A phenylalanine on a strand of the translation elongation factor-like protein from unclassified Candidatus Altiarchaeales offers an antibody a broad, oily ring to rest against. The site around it mixes other nonpolar side chains with exposed backbone and several acidic residues. The binder here is an antibody Fv, with its heavy chain (HC) and light chain (LC) each numbered sequentially. All structures and binding outcomes below come from computation, and none has been measured.

Target sequence: MVEKQKVGEVFTYFAKPCVAGIKVTDGFLEIGDKILIRGHTTNFEQFIESMQIEHKPIQRAEAGQSIGVKVRERVRPHDVVYKIQANG

Starting design: VH: EVQLVQSGAEVKKPGASVKVSCKASGYTFTDGFIHWVRQAPGQGLEWIGGIEPKRGLAYYRRKFQGRVTMTADTSTSTVYMELSSLRSEDTAVYYCARFVYILGGETWVADYWGQGTLVTVSS VL: DVQVTQSPSSLSASVGDRVTITCRSSQSLLYSNGNTYFSWYLHKPGKAPQLLIYDVSTRASGVPDRFSGSGSGTDFTLTISSLQPEDFATYYCLQGSISNWTFGQGTKVEIK

In silico complex, binder last:
């Protein structure tokens, strides 16, 4: 069984590099997490393969931080980001 | 020092299932992913799917969806791949490989592989 | 789905020859523009695949400098500058992500 935890919100999208700007609002995100990005026009899952703060690579982002994440589909401001966890 | 040690060869009948293990050592088992690849006689390498041991999340190539199950046991640092409804074309050597993030390089790499497990499906 | 076409399927060469193997991806997905997830492997019968090159052009530890990788976008090349007797093997490229791996069909290198 799989559970979702809201962890953040998209604040921008950089189309050329296909990077989502995500504000982490709850909990944390890290390399290897599986996320769901969902909004009015957005509904897809992916793994976090890389993360950046101010163009510097990081492995973990805490609530309050704004990060860049490469995404496989276009996202829009206010799209919600969920962390997907396997329920043990 | 990183090692992936797989279980021994198996001989199976069509319609049966096989479960291959891959025991990891020499690194933090919950870092990264374990992917499974097979090679049938005279064929190239074929990706099956993978699992993230830290989160227990598995994902499979569409071709194998419904026939393959991958699990991880963090207490023994072991991943299992089970393939069901076996057919003769499933005869292959099955490999596990770790897929890890290289810090500072922003890249993922499959750097260490298990020794392979021959699965023979014959009537 | 991403498809990777590897060429040639086989070749014969003499010790000392320069060998070039190419892979072409059907499309640049999340990893175009110098994407970090393109790699090359050497595979000999009875042995596990061995990583040669990752991140397009970075040699793995212990790999001799006669092996080099290059490419970008959809086109990638493995070069062996001076073929040695131990280089007889089948070579594979891999375009990989966490959730999707695509191998080339393989190139069997036979030494004359």
């Amino acid at each position: 069984m799989v559970e979702k935890q809201k962890v953040g919100e998209v604040f921008t999208y950089f189309a050329k590099p296909c990077v989502a700007g995500i504000k982490v609002t709850d909990g944390f995100l890290e390399i290897g997490d599986k996320i769901l990005i969902r909004g009015h026009t957005t509904n897809f899952e992916q793994f976090i393969e890389s993360m950046q703060i101010e163009h510097k690579p990081i492995q973990r982002a805490e609530a309050g931080q704004s990060i860049g994440v490469k995404v496989r589909e276009r996202v829009r401001p206010h799209d919600v980001v969920y962390k997907i966890q396997a329920n043990g | 020092e990183v090692q992936l040690v797989q279980s021994g060869a198996e001989v199976k009948k069509p319609g049966a299932s096989v479960k291959v293990s891959c025991k990891a050592s020499g690194y933090t088992f919950t870092d990264g992913f374990i992917h499974w690849v097979r090679q049938a006689p005279g064929q190239g390498l074929e990706w099956i799917g993978g699992i993230e041991p830290k989160r227990g999340l598995a994902y499979y190539r569409r071709k194998f969806q419904g026939r393959v199950t991958m699990t991880a046991d963090t207490s023994t640092s072991t991943v299992y791949m089970e393939l069901s409804s076996l057919r003769s074309e499933d005869t292959a050597v099955y490999y596990c490989a770790r897929f890890v993030y290289i810090l500072g390089g922003e890249t993922w790499v499959a750097d260490y592989w298990g020794q392979g497990t021959l699965v023979t499906v014959s009537s | 789905d991403v498809q990777v076409t590897q060429s040639p399927s086989s070749l014969s060469a003499s010790v000392g020859d320069r060998v070039t193997i190419t892979c072409r991806s059907s499309q640049s997905l999340l990893y175009s523009n110098g994407n970090t997830y393109f790699s090359w492997y050497l595979h000999k019968p009875g042995k596990a695949p061995q990583l040669l090159i990752y991140d397009v052009s970075t040699r793995a530890s212990g790999v001799p400098d006669r092996f080099s990788g290059s490419g970008s976008g959809t086109d990638f090349t493995l070069t062996i500058s001076s073929l040695q007797p131990e280089d007889f093997a089948t070579y594979y490229c891999l375009q990989g992500s966490i959730s999707n791996w695509t191998f080339g069909q393989g190139t069997k290198v036979e030494i004359k």

In the starting model, HC Phe33, HC Tyr59, LC Ile98 and LC Ser99 gather around that ring, the target's Phe47. HC Tyr101 and HC Trp108 lie against target Ile31, while HC Lys54 and HC Arg55 reach toward the acidic patch of target Glu30 and Asp33. This Fv begins as the current lead, and each design is built on the current lead and compared with it.

The first design combines HC E52T and HC R55Y. Glu52 only grazes target Gly32, Asp33 and Phe47, whereas Arg55 forms salt bridges with Glu30 and Asp33 and hydrogen-bonds to the Gly32 backbone. Predicted binding is about the same, so the pair is not kept. Thr52 brushes Phe47, while Tyr55 hydrogen-bonds to Asp33 and rests against it and target Gln85. These contacts may make up for the lost salt bridges.

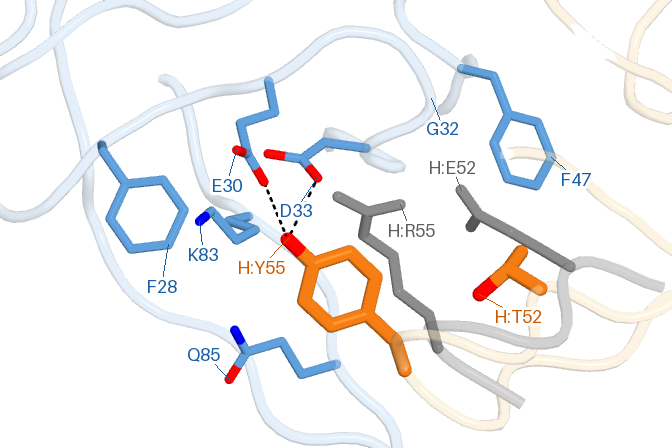
HC E52T and R55Y near target Glu30, Asp33, Phe47 and Gln85, with old side chains gray, new ones orange and target residues blue. Dashes in these pictures mark polar contacts in a single prediction; only those that persist from model to model count as bonds in the text.

Next come HC G56V and LC S97K, at positions that lightly touch target Ala86 and Glu49, respectively. The design comes out far behind in the prediction and is dropped. It has no reliable pose to inspect. Valine may strain a turn suited to glycine, or lysine may be too long for its space, but the two effects cannot be separated.

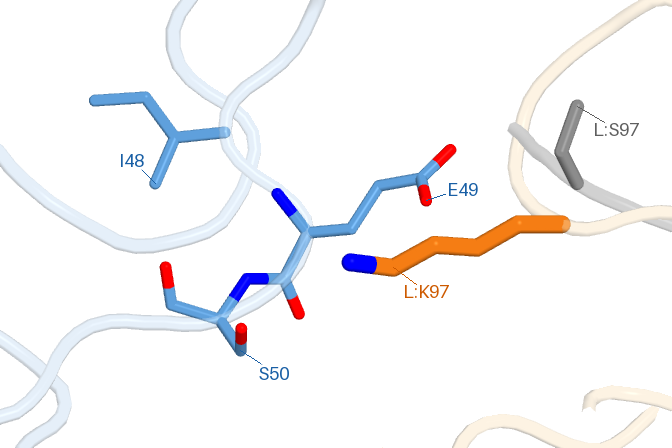
LC S97K, laid onto the earlier pose, beside target Ile48, Glu49 and Ser50.

HC E52Q turns the acid that skims target Gly32, Asp33 and Phe47 into a neutral amide. The prediction is essentially level, and Glu52 stays. Gln52 gains a hydrogen bond to the Gly32 backbone, but HC Arg55 loses its own bond there and sits near the like charge of target Lys83. LC Tyr37 also slips off target Glu49, so gains and losses plausibly cancel.

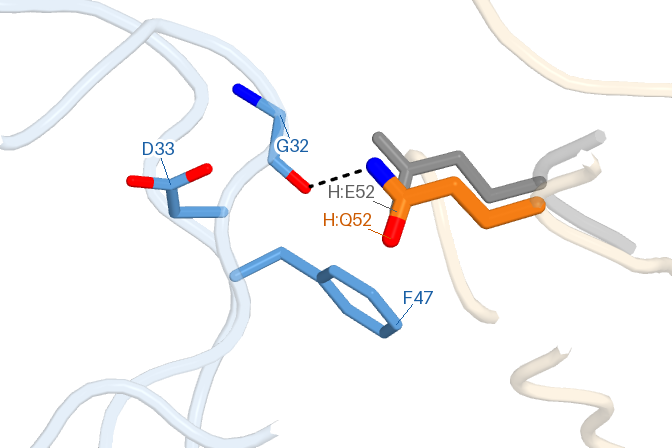
HC E52Q with target Gly32, Asp33 and Phe47.

LC Y31D replaces a tyrosine in glancing contact with target Glu49 and Lys70. It leaves predicted binding much as it was and is not adopted. The aspartate just reaches Ser50 and Lys70 without forming a salt bridge, which suggests that this position is too peripheral for the charge to count.

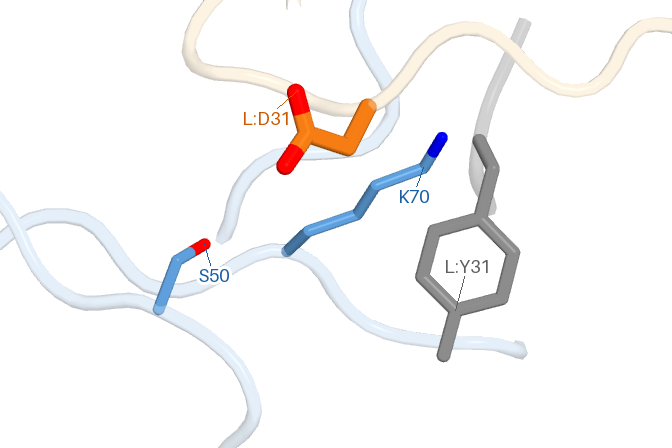
LC Y31D near target Ser50 and Lys70, with the old binder laid onto the new pose.

Two aromatic residues change together in HC Y101F and HC W108N. Both originals lean on target Ile31, and Trp108 also lies along Glu49 and hydrogen-bonds to its backbone. The pair is predicted to weaken binding sharply, and the current lead stands. No dependable pose emerges. Asparagine probably cannot replace the broad indole surface, though the missing tyrosine hydroxyl could contribute too.

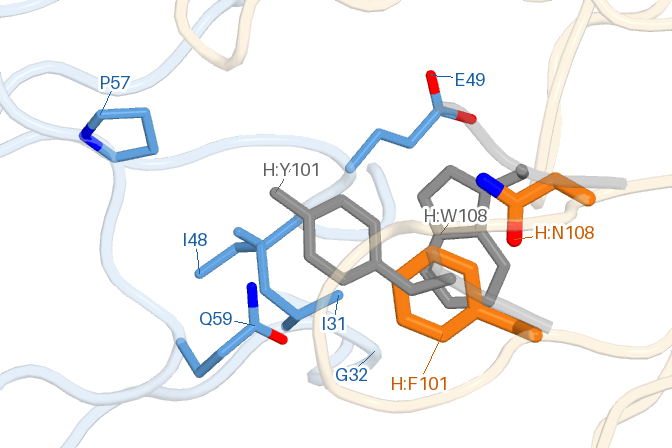
HC Y101F and W108N with target Ile31, Glu49, Pro57 and Gln59.

With HC L103N, a leucine resting against target Gln59 becomes a polar residue of similar size. This design falls behind in the prediction, so leucine remains. The model cannot place the variant with confidence. An amide could in principle pair with glutamine, but nonpolar contact appears to be worth more here.

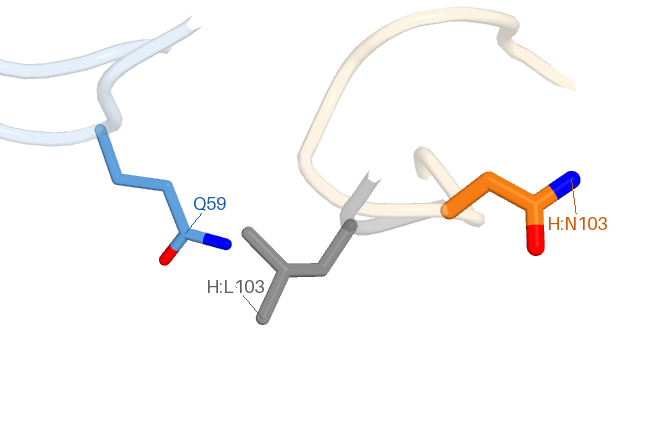
HC L103N beside target Gln59.

LC N35S shortens a side chain that only brushes target Lys70. The computed result is about even, and the substitution is left out. Serine makes the same faint contact, as might be expected for two small polar residues at the rim of an interface.

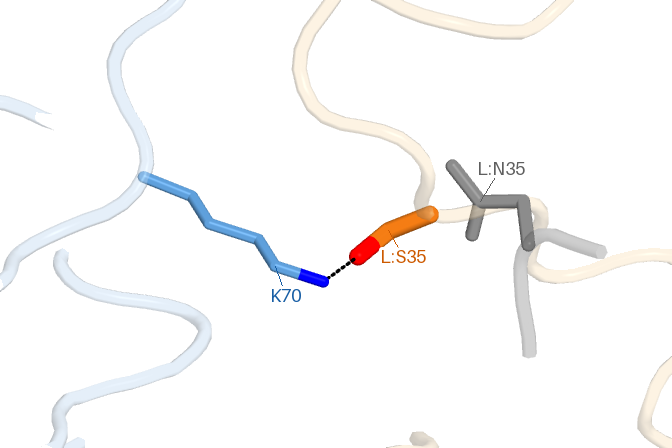
LC N35S beside target Lys70.

HC Y101F now appears alone, keeping the ring that lies on target Ile31 and removing its hydroxyl. It is predicted to weaken binding and is set aside. There is no trustworthy pose, and the tyrosine shows no hydrogen bond to the target, so the contacts do not explain the loss. Perhaps the hydroxyl helps organize the antibody's own loop.

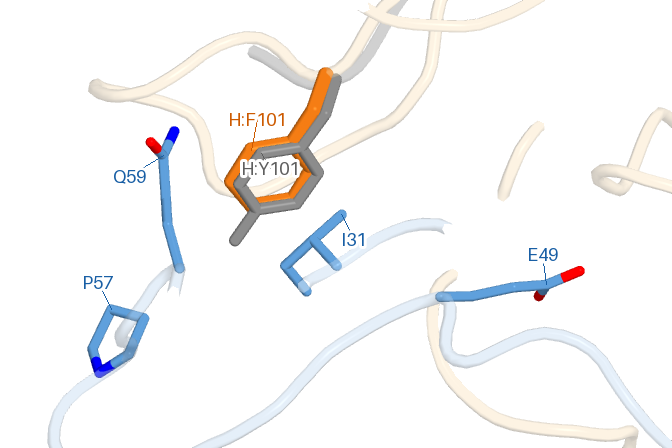
HC Y101F among target Ile31, Glu49, Pro57 and Gln59.

Another design pairs HC K54R with LC Y37T. Lys54 has a salt bridge to target Glu30, and Tyr37 sits against target Glu49. The prediction puts it behind the current lead, and neither substitution is retained. Its placement is uncertain. Threonine may be too short to reach Glu49, or arginine may present its charge at a less useful angle.

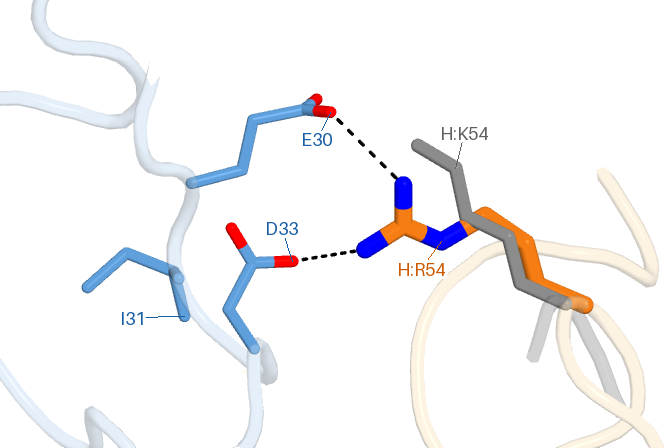
HC K54R near target Glu30, Ile31 and Asp33.

HC R55Q and HC L57F alter the second heavy-chain binding loop. Arg55 holds its salt bridges to target Glu30 and Asp33 and its bond to the Gly32 backbone, while Leu57 touches Lys34 and Ala86. Together they are predicted to strengthen binding, and this design becomes the current lead.

Gln55 settles against target Gln85 and hydrogen-bonds to the Ala86 backbone. Phe57 spreads across target Val2, Lys34, Phe47, Ile84, Gln85 and Ala86. HC Glu52 also closes in on Phe47 as LC Ser99 leaves it. The larger ring seems to cover surface that leucine could not reach, although neither substitution is tested alone and the credit belongs to the pair.

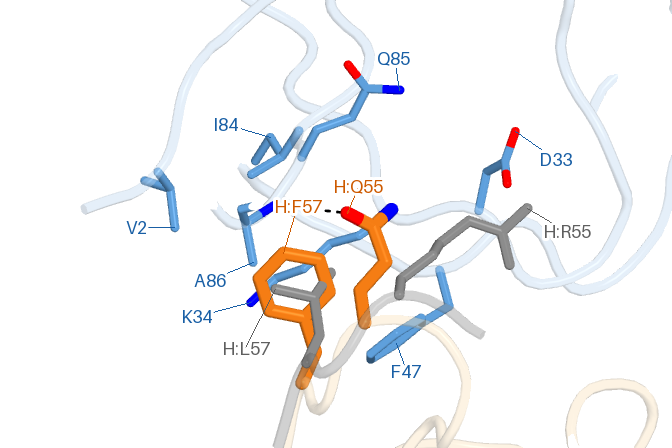
HC R55Q and L57F with target Val2, Lys34, Phe47, Ile84, Gln85 and Ala86.

HC E106M exchanges a glutamate lying against target Pro57 for an uncharged, flexible side chain. Predicted binding weakens greatly, so Glu106 is kept. Methionine might look like a natural partner for proline, yet no reliable pose results. The carboxylate, which hydrogen-bonds to target Gln52 in the starting model, may have a polar role that the Pro57 contact does not reveal.

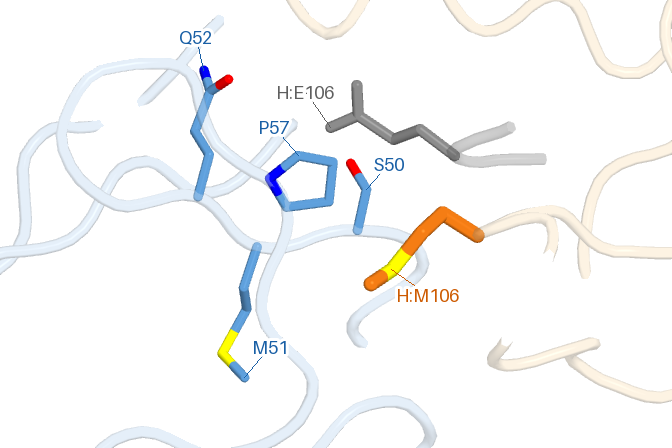
HC E106M near target Ser50, Met51, Gln52 and Pro57.

LC I98V trims one carbon from an isoleucine that contacts target Phe47 and Glu49. The design lands far behind in the prediction and is discarded. Without a convincing pose the reason is a guess, but the fit beside Phe47 may depend on the full reach of isoleucine.

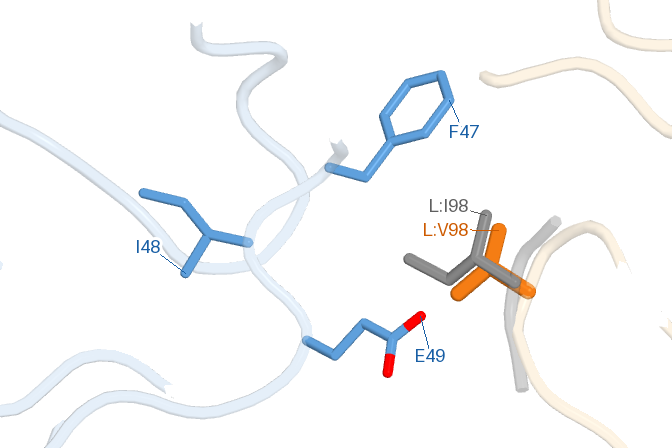
LC I98V, laid onto the earlier pose, with target Phe47, Ile48 and Glu49.

HC G104S adds a small side chain in the third heavy-chain binding loop, where glycine has no consistent contact with the target. It comes out ahead in the prediction and joins the current lead. Serine makes no consistent contact either, so the interface offers no direct explanation. It may restrict the loop's flexibility and help hold its neighbors in position.

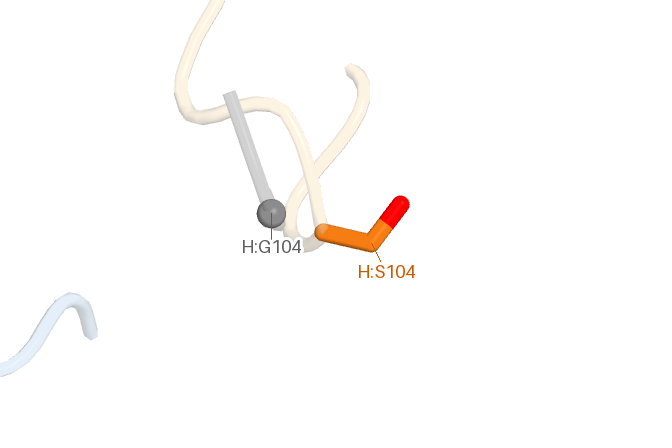
HC G104S, with no target residue close enough to be drawn.

HC W108Y puts a different aromatic residue where tryptophan covers target Ile31 and Glu49 and bonds to the Glu49 backbone. A large weakening of binding is predicted, and tryptophan stays. The variant has no secure pose. In line with the earlier design containing W108N, the site seems to need both the width of the indole and the placement of its hydrogen-bond donor.

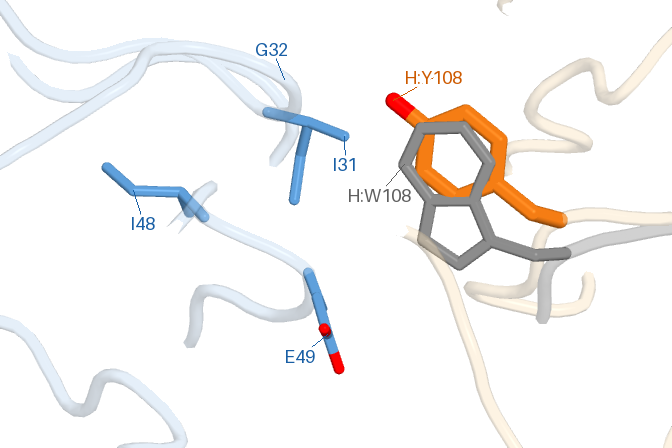
HC W108Y with target Ile31, Gly32, Ile48 and Glu49.

HC Q55N arrives together with LC S99W. Gln55 hydrogen-bonds to the backbone of target Ala86, while Ser99 by now has no steady partner on the target. This combination comes out far behind in the prediction and is not carried forward. Its contacts cannot be read with confidence. The shorter amide may miss Ala86, the bulky tryptophan may crowd the area around Phe47, or both.

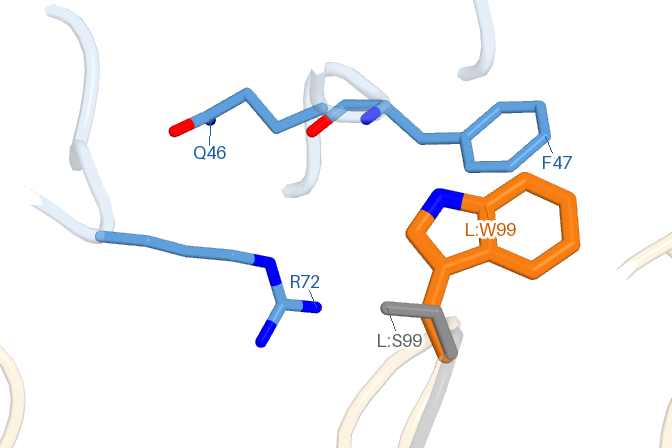
LC S99W, laid onto the earlier pose, near target Gln46, Phe47 and Arg72.

HC E52Q returns, this time in a design where Glu52 rests against target Phe47. It is predicted to strengthen binding and enters the current lead. Gln52 again hydrogen-bonds to the target's Gly32 backbone, and HC Lys54 picks up salt bridges to Glu30 and Asp33. HC Phe57 loses its Phe47 contact, and LC Ser97 loses a hydrogen bond to Glu49.

The same substitution made no difference earlier, when HC Arg55 already bonded to Gly32. With arginine gone, the amide probably adds a bond where before it only replaced one. Removing a negative charge near the acidic patch may help as well.

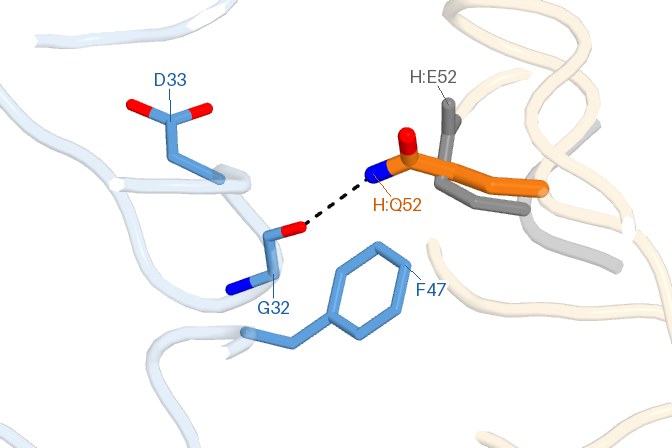
HC E52Q beside target Gly32, Asp33 and Phe47.

HC Y101D swaps the ring on target Ile31 for a short acid. The prediction places it far behind, and Tyr101 is retained. Asp101 hydrogen-bonds to target Gln59 but gives up Ile31. Elsewhere, HC Phe33 leaves target Gly32, HC Leu103 leaves Pro57, and HC Lys54 loses its bridge to Asp33. Taken with Y101F, this suggests that both the ring and the hydroxyl matter.

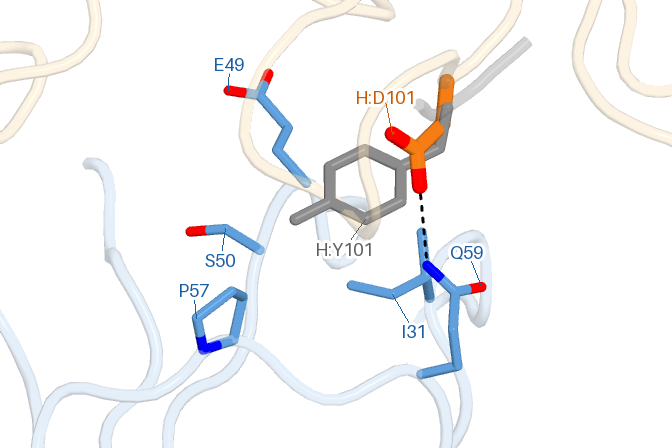
HC Y101D among target Ile31, Glu49, Pro57 and Gln59.

The best design overall carries HC E52Q, R55Q, L57F and G104S with an unchanged light chain. It comes out far ahead of the start in the prediction, and its modelled interface is moderately confident.

Final design: VH: EVQLVQSGAEVKKPGASVKVSCKASGYTFTDGFIHWVRQAPGQGLEWIGGIQPKQGFAYYRRKFQGRVTMTADTSTSTVYMELSSLRSEDTAVYYCARFVYILSGETWVADYWGQGTLVTVSS VL: DVQVTQSPSSLSASVGDRVTITCRSSQSLLYSNGNTYFSWYLHKPGKAPQLLIYDVSTRASGVPDRFSGSGSGTDFTLTISSLQPEDFATYYCLQGSISNWTFGQGTKVEIK

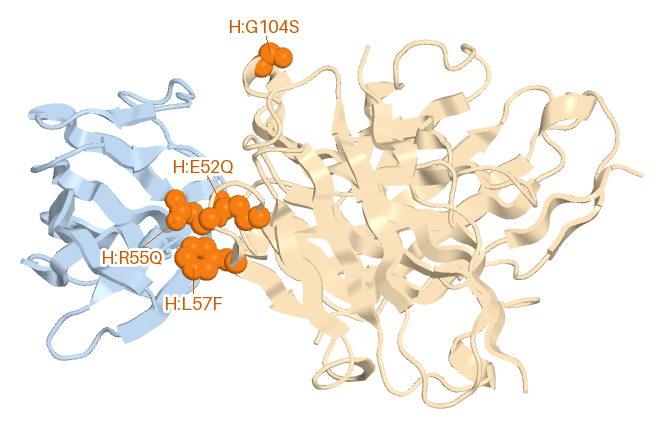
The whole final complex, with the target pale blue, the binder pale orange and side chains that differ from the start as orange spheres.

Against this target, the predictions favor a closely fitted aromatic and nonpolar core. HC Phe33, HC Tyr59 and LC Ile98 surround target Phe47, while HC Tyr101 and HC Trp108 cover Ile31, with the tryptophan also bonding to the Glu49 backbone. Beside that core, they favor glutamine at HC 55 paired with phenylalanine at HC 57 along target Ile84 to Ala86. In that setting, a neutral glutamine at HC 52 suits the Gly32 backbone, and HC Lys54 meets Glu30 and Asp33. Near target Pro57, the preferred loop keeps HC Leu103 and HC Glu106, with serine at HC 104.

The changes to avoid, by these predictions, are shrinking LC Ile98 or HC Trp108, removing the ring or hydroxyl of HC Tyr101, making HC 103 polar and making HC 106 nonpolar. Even conservative substitutions in the core are computed to be costly, whereas those tried at the rim, at LC 31 and LC 35, make little difference.